The target is a type II toxin-antitoxin system RelE/ParE family toxin from Streptomyces.

Target sequence: MSADWHWDYDPDHEHVAGGIPGHVVAEVERLASQLVDLARTGIDVSDFGNGPRPGGLRRMDAAGGWFYFLVAPRATLIIIVRIVPPFDAL

Starting nanobody (VHH) binder, numbered sequentially along the chain: QVQLVESGGGLVQPGGSLRLSCAASGFTFDFILSNWVRQPPGKGLEWVSDITFRKDVKTYVDSVEGRFTIIRDNDKKMVYLQMTSLKTEDTAVYYCAKDGFDDDGTYYSHEGQGTQVTVSS

Folding the sequences together gives this model.
């Protein structure tokens, strides 16, 4: 059952989201939750976002910046590894 | 400049085993994720496996689950793909790739030259 999907930060919230403006983090977490919700319905989210090859880090626009994530289907996990805020949000 | 060099490919019979290695050389950056992709004869790239460097999250394509293991050695900046129970459909050029961010926070992605794995009777 796909209900086990969740998202998390790698290594943790402090390392990835620390120092990022709150509204940017909120949008990234909303998008990650949307990806999780889609995955829970059985949609294959592994190819969502952009990247130079199948698998690996994917990129998605958020709040005028973007973030990088990995989809780990066997772990039912989406991992956020970097948030890049827009220059004007600093 | 970072260079990735794969090794360990070769010709094996079905049911055999191989261990692929991926070595990084040159100016070092912190890699966040390593993965293996493969290109079977006459086909495009297929994802095989990922590993993150911090949380040690490992993922595999369904067709290799239980047969392949991705292994990292952060101190030596090495990543391996241990392959067992090899099948003819595993025949491909295997590429190591690494994604990360430099000191300025700029995203980079590198792929090696590939190593041939041929599984044939």
């Amino acid at each position: 059952m796909s209900a086990d999907w969740h998202w998390d930060y790698d290594p943790d919230h402090e390392h990835v989201a620390g120092g990022i403006p709150g509204h940017v983090v909120a949008e990234v977490e909303r998008l990650a939750s949307q990806l999780v919700d889609l995955a829970r319905t059985g949609i294959d989210v592994s190819d969502f976002g952009n990247g130079p090859r199948p698998g690996g880090l994917r990129r998605m626009d958020a709040a005028g910046g973007w973030f990088y994530f990995l989809v780990a289907p066997r772990a039912t996990l989406i991992i956020i590894v970097r948030i890049v805020p827009p220059f004007d949000a600093l | 400049q970072v260079q990735l060099v794969e090794s360990g490919g070769g010709l094996v019979q079905p049911g055999g085993s191989l261990r692929l290695s991926c070595a990084a050389s040159g100016f070092t950056f912190d890699f966040i994720l390593s993965n293996w992709v493969r290109q079977p004869p006459g086909k495009g790239l297929e994802w095989v496996s990922d590993i993150t460097f911090r949380k040690d999250v490992k993922t595999y394509v369904d067709s290799v689950e239980g047969r392949f293991t991705i292994i990292r050695d952060n101190d030596k900046k090495m990543v391996y793909l241990q392959m067992t129970s090899l099948k003819t459909e595993d025949t491909a050029v295997y590429y190591c790739a690494k994604d990360g961010f430099d000191d300025d926070g700029t995203y980079y992605s590198h792929e090696g030259q590939g190593t041939q794995v041929t599984v044939s009777s």

All structures here are predicted, and the changes in binding are computed from them rather than measured.

## Step 1: Positions 33, 50, 99 and 109

Mutating binder Leu33 to Asp, Asp50 to Asn, Asp99 to Tyr and Ser109 to Gly is predicted to be deleterious. In the starting design, Leu33 rests against target Gly56, Leu57 and Leu70, while Asp50 only grazes the surface. Target Arg53 forms a salt bridge with binder Asp99 and a hydrogen bond with binder Ser109.

The variant cannot be placed reliably on the target. Putting a charge against leucines and removing an arginine's partners are both plausible costs, but their effects cannot be separated. The starting design stays.

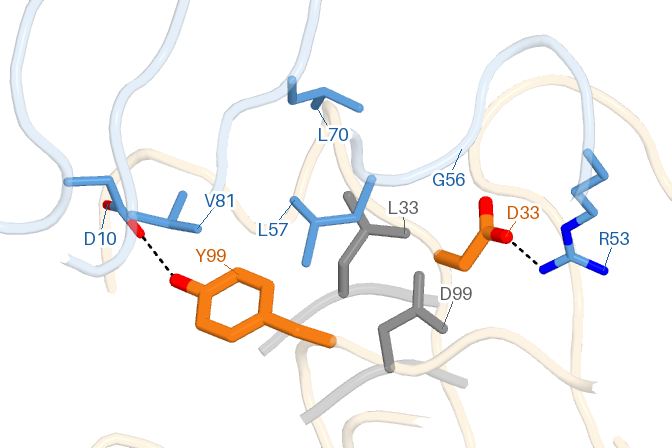
Binder Asp99 to Tyr and Leu33 to Asp, old side chains in gray and new in orange, with target residues including Arg53, Leu57 and Leu70 in blue. Throughout, dashed lines are the polar contacts of just the one model drawn; the text goes by what most predictions agree on, which may be fewer bonds.

## Step 2: Position 32

Binder Ile32 to Pro is predicted to be neutral and is not kept. Either side chain touches target Val81, so proline's nonpolar ring seems an adequate substitute. Binder Lys55 loses its hydrogen bond to the backbone of target Tyr9, one of several contact changes with no evident net effect.

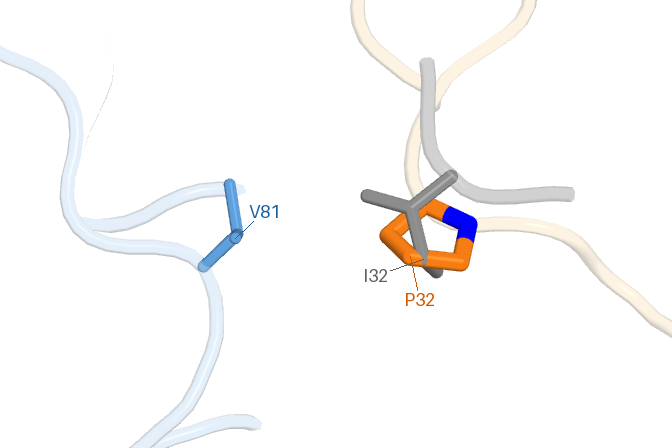
Binder Ile32 to Pro beside target Val81.

## Step 3: Positions 54 and 108

With binder Arg54 to His and Tyr108 to Arg, predicted affinity is about the same. Arg54 lies against Pro11 in a target loop, and histidine reaches both Pro11 and its neighbor Asp10, suggesting that arginine's length and charge are dispensable here. Neither residue at binder position 108 makes a lasting contact. The pair is set aside.

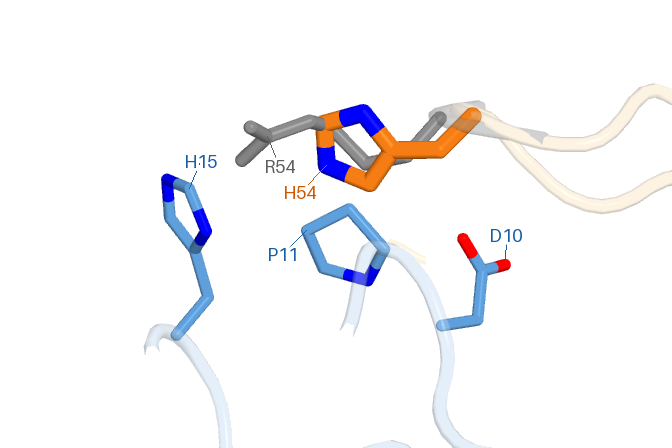
Binder Arg54 to His with target Asp10, Pro11 and His15.

## Step 4: Positions 30 and 54

Combining binder Asp30 to Asn with Arg54 to His is predicted to be neutral. The histidine again meets target Asp10 and Pro11. Binder position 30 has no stable partner before or after, which may be why removing its charge matters little. The starting design remains the best design so far.

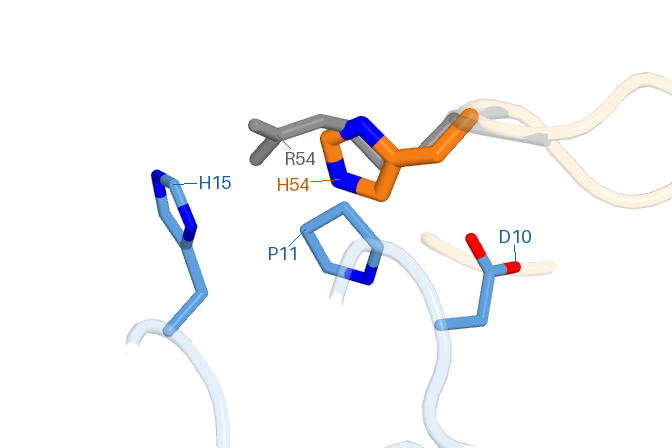
Target Asp10, Pro11 and His15 around binder Arg54 to His.

## Step 5: Positions 101 and 107

Binder Phe101 to Ile and Tyr107 to Phe leave predicted affinity essentially unchanged. Ile101 preserves contact with target Tyr68 and Arg82, reaches target Leu57, and hydrogen bonds to Arg82 through its backbone. Binder Phe107 keeps the tyrosine's contact with target Tyr68 and spreads onto target Gly51, Pro52 and Leu57 through Arg59.

Losses elsewhere, including the hydrogen bond from binder Asp99 to the backbone of target Leu57, may offset these gains. Neither mutation is kept.

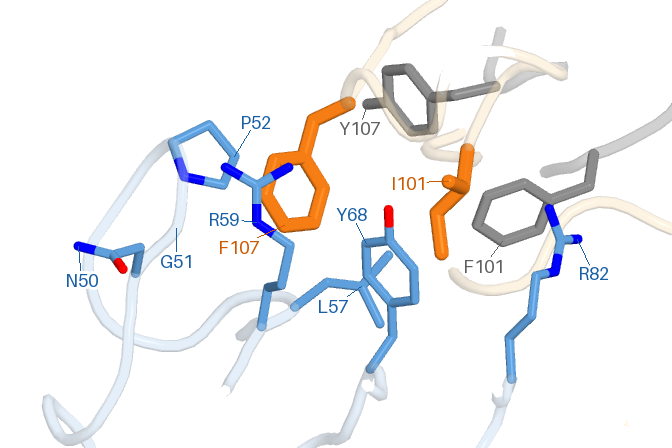
Binder Tyr107 to Phe and Phe101 to Ile near target Leu57, Tyr68 and Arg82, with the old binder laid onto the new pose.

## Step 6: Positions 105 and 107

A binder carrying Gly105 to Trp and Tyr107 to Leu is predicted to bind worse. Beforehand, Gly105 just brushes target Arg82, and Tyr107 leans on target Tyr68. No dependable pose emerges afterward. Tryptophan may be too bulky to replace glycine, or leucine may be a poor substitute for an aromatic ring. Both are dropped.

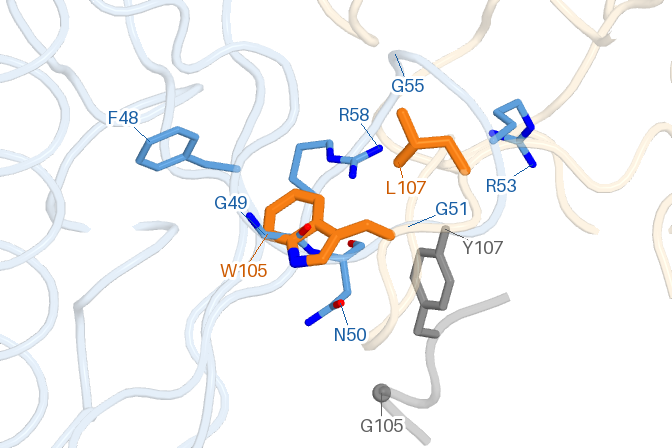
Binder Gly105 to Trp and Tyr107 to Leu, laid onto the earlier design's pose, near target Phe48, Asn50, Arg53 and Arg58.

## Step 7: Positions 30 and 33

Together, binder Asp30 to Asn and Leu33 to Phe are predicted to be neutral. Position 30 still lacks a steady partner, and phenylalanine covers target Gly56, Leu57 and Leu70 as leucine does. This pose apparently accommodates the larger hydrophobe, although binder Asp99 loses its hydrogen bond to the target backbone. The starting design stands.

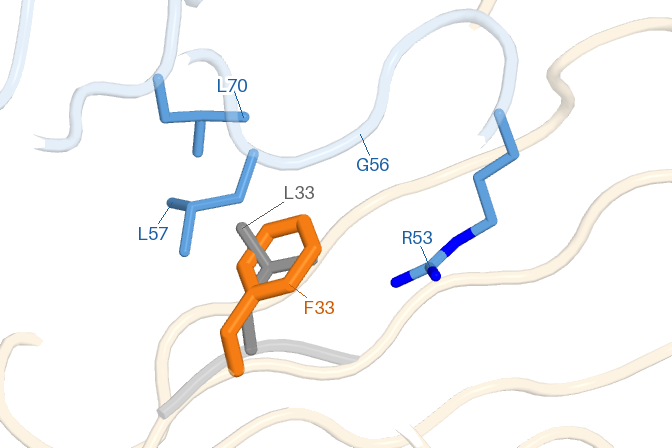
Binder Leu33 to Phe among target Arg53, Gly56, Leu57 and Leu70.

## Step 8: Positions 53 and 109

Mutating binder Phe53 to Pro and Ser109 to Tyr is predicted to be beneficial. Phe53 has no persistent contact, whereas Pro53 settles against target Asp10 and Pro11. Binder Tyr109 gives up the serine's hydrogen bond to target Arg53 without a steady replacement.

The pose shifts, bringing binder Thr52 against target Asp10 and binder Phe31 against target His15, while binder Leu33 leaves target Gly56 and Leu57. Proline may shape its loop to suit the target, but neither mutation is tested alone. The variant becomes the best design so far.

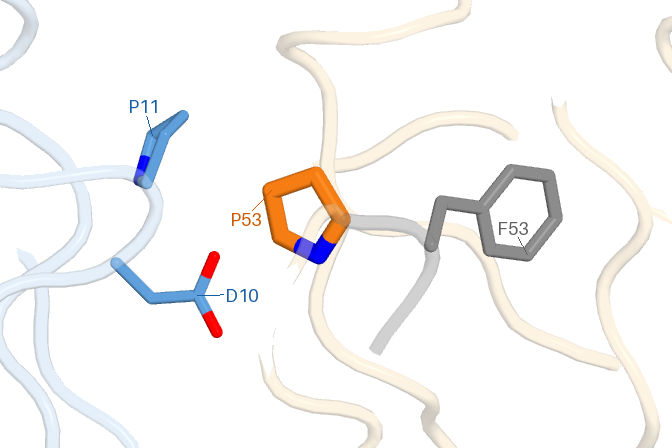
Binder Phe53 to Pro with target Asp10 and Pro11.

## Step 9: Positions 52 and 103

After binder Thr52 to Leu and Asp103 to Ala, predicted affinity is lower. Thr52 hydrogen bonds to target Asp10. Leucine adds contact with target Leu70 and Ile79 but cannot make that bond, and as the pose moves, binder Pro53 leaves the target loop. Binder position 103 loses only a glancing touch on target Trp66. The missing hydroxyl is a reasonable but unproven explanation, and the pair is discarded.

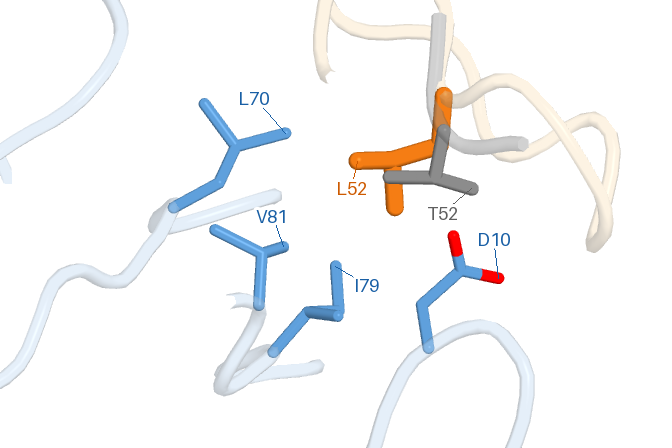
Binder Thr52 to Leu with target Asp10, Leu70, Ile79 and Val81.

## Step 10: Positions 54, 56, 57 and 101

With Arg54 to His, Asp56 to Ser, Val57 to Leu and Phe101 to Arg, the binder is predicted to bind far worse. In the best design so far, Phe101 lies across a broad target patch that includes Leu57, Arg58, Arg59 and Tyr68. Binder Val57 meets target Ile79, and binder Asp56 scarcely reaches target Asp10.

The variant's placement is too uncertain to read contacts from. An arginine near target arginines could be repelled, and the leucine could fit poorly, while His54 is less suspect given steps 3 and 4. The set is not kept.

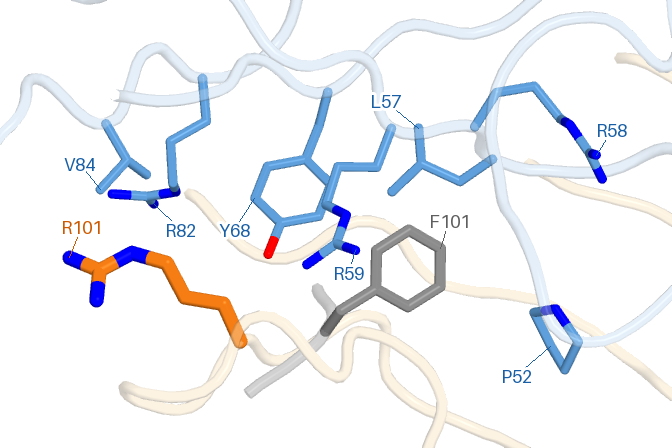
Binder Phe101 to Arg with target residues including Leu57, Arg58, Arg59, Tyr68 and Arg82.

## Step 11: Position 57

Binder Val57 to Gly is predicted to be deleterious. Valine sits on Ile79 in a target strand, which glycine hardly reaches. The binder also repositions, and its Arg54 takes over from its Lys55 in bonding to target Asp8 and the Tyr9 backbone. Lost hydrophobic packing is a likely cost, perhaps along with greater backbone flexibility. Valine stays.

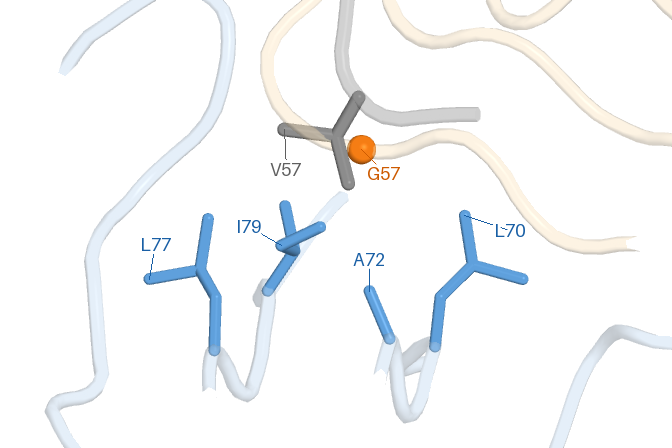
Binder Val57 to Gly with target Leu70, Ala72, Leu77 and Ile79.

## Step 12: Positions 54, 55, 104 and 108

With binder Arg54 to His, Lys55 to Arg, Asp104 to Ser and Tyr108 to Leu, predicted affinity is higher. Arg55 retains lysine's salt bridge to target Asp8 and its hydrogen bonds with target Tyr9 and Asp10, and adds packing against target Asp8 and Pro11. Binder His54 also touches that proline. Binder Ser104 and Leu108 have no steady partners, so the old tyrosine's contacts with target Pro52 and Leu57 disappear.

In the altered pose, binder Ile32 and Leu33 regain target Val81 and Leu57, respectively, and binder Asp50 forms a salt bridge with target Arg53. Arginine's broad charged group may suit the acidic patch around target Asp8, though credit belongs to the set. All four mutations are carried forward.

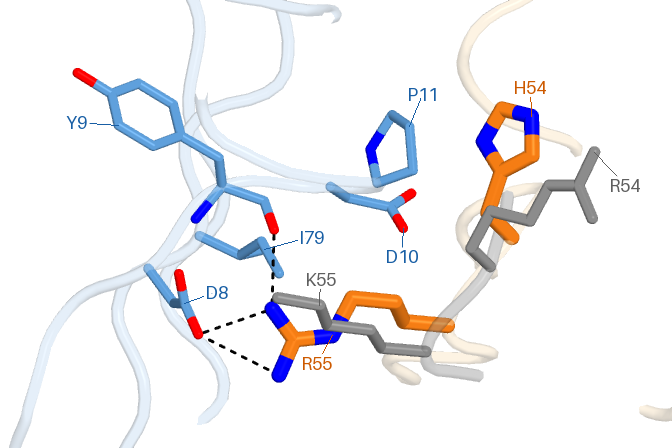
Binder Lys55 to Arg and Arg54 to His with target Asp8, Tyr9, Asp10 and Pro11.

## Step 13: Positions 33, 56, 57 and 106

The combination of binder Leu33 to Phe, Asp56 to Gly, Val57 to Ile and Thr106 to Asn is predicted to be strongly deleterious. Phe33 holds target Leu57 but loses target Leu70. Binder Ile57 meets target Leu77 and Ile79 just as valine does, and binder positions 56 and 106 remain unengaged.

Binder Ile32 also parts from target Val81, and the salt bridge from binder Asp50 to target Arg53 breaks. The ring may be disturbing its surroundings, but this step alone cannot show that. The step 12 design stays.

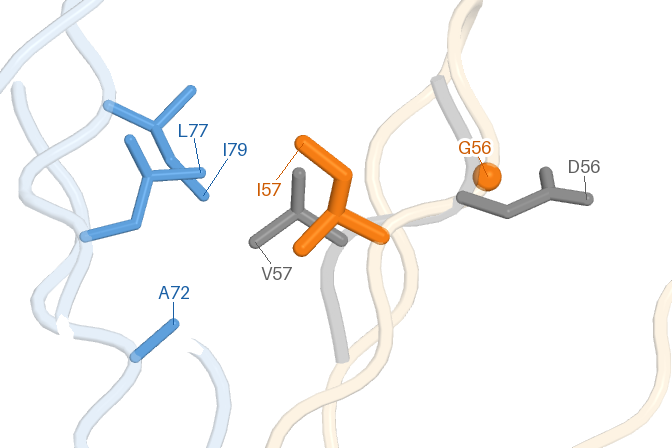
Binder Val57 to Ile and Asp56 to Gly with target Ala72, Leu77 and Ile79.

## Step 14: Position 33

With binder Leu33 to Phe alone, predicted affinity is much lower. The ring keeps target Leu57 and Leu70 and even adds target Val81, but binder Asp50 loses a hydrogen bond to the backbone of target Gly56, and binder Tyr109 comes away from target Arg53.

This mutation could account for much of step 13, yet it is tolerated alongside Asn30 in step 7. One inference is that the current pose leaves less room for a ring than the starting pose does. Leucine is retained.

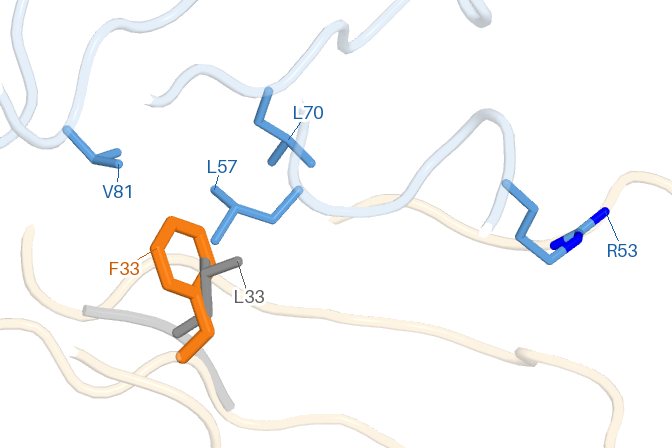
Binder Leu33 to Phe with target Arg53, Leu57, Leu70 and Val81.

## Step 15: Position 31

Binder Phe31 to Asp is predicted to be beneficial. Neither side chain consistently touches the target in this pose. Elsewhere, binder Trp47 trades target Pro54 for Arg53, and binder Asp50 loses its bonds to target Arg53 and Gly56. These contacts do not explain the gain. Replacing a possibly exposed ring with a readily hydrated group might help the loop, but that is conjecture. Asp31 joins the best design so far.

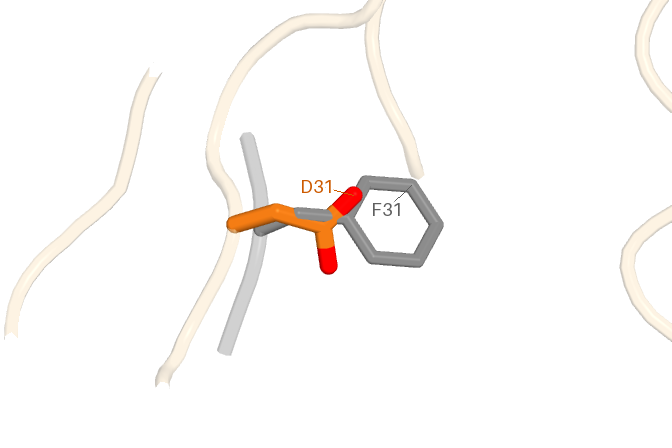
Binder Phe31 to Asp, with no target residue near enough to draw.

## Step 16: Position 58

Binder Lys58 to Glu is predicted to be deleterious. Both side chains merely skim target Ala72, so direct contacts offer no explanation, although reversing a charge can act over longer distances. Lysine stays.

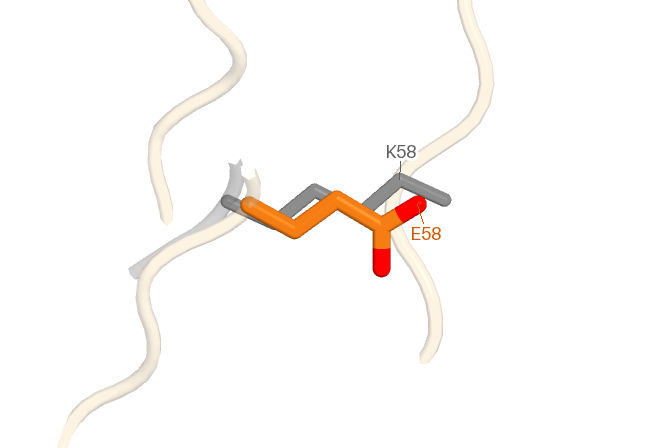
Binder Lys58 to Glu, with no target residue within drawing range.

## What the predictions favor

The best design overall comes from step 15. It carries Phe31 to Asp, Phe53 to Pro, Arg54 to His, Lys55 to Arg, Asp104 to Ser, Tyr108 to Leu and Ser109 to Tyr. It is predicted to bind far better than the start, with a confidently modelled interface.

Final sequence: QVQLVESGGGLVQPGGSLRLSCAASGFTFDDILSNWVRQPPGKGLEWVSDITPHRDVKTYVDSVEGRFTIIRDNDKKMVYLQMTSLKTEDTAVYYCAKDGFDDSGTYLYHEGQGTQVTVSS

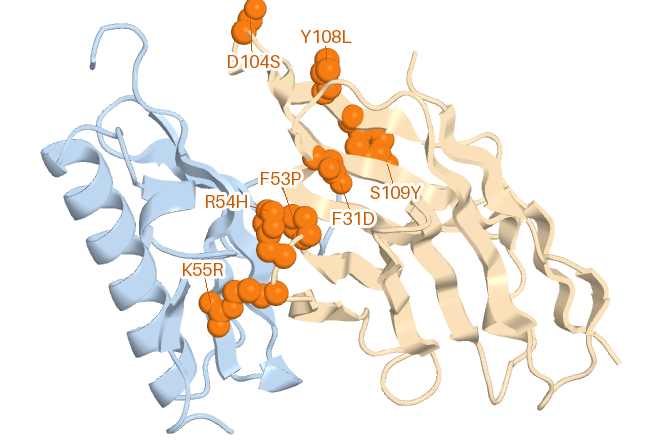
The whole final complex, with the target pale blue, the binder pale orange and side chains that differ from the start as orange spheres.

Against the target segment from Asp8 to Pro11, the predictions favor polar partners: a small hydrogen bond donor at binder position 52 and a positive side chain at 55, here threonine and arginine. Between them, Pro53 and His54 belong to favorable combinations, without individual credit.

The target's nonpolar surface appears to want moderately sized aliphatic groups, with binder Leu33 on target Leu57 and Leu70, binder Val57 on target Leu77 and Ile79, and binder Ile32 on target Val81. Binder Phe101 and Tyr107 cover target Tyr68, where an isoleucine and phenylalanine pair is also tolerated in the starting design. Binder Trp47 lies along the target loop around Arg53, while binder Asp30 and Glu65 form salt bridges with target Arg82 and Arg74, respectively. Aspartate is favored over phenylalanine at binder position 31, for unclear reasons.

In this binder, the predictions argue most directly against phenylalanine at 33 in the later pose, glycine at 57 and glutamate at 58. Aspartate at 33, leucine at 52, tyrosine at 99, arginine at 101 and tryptophan at 105 also call for caution, though each appears only within a combination predicted to bind worse.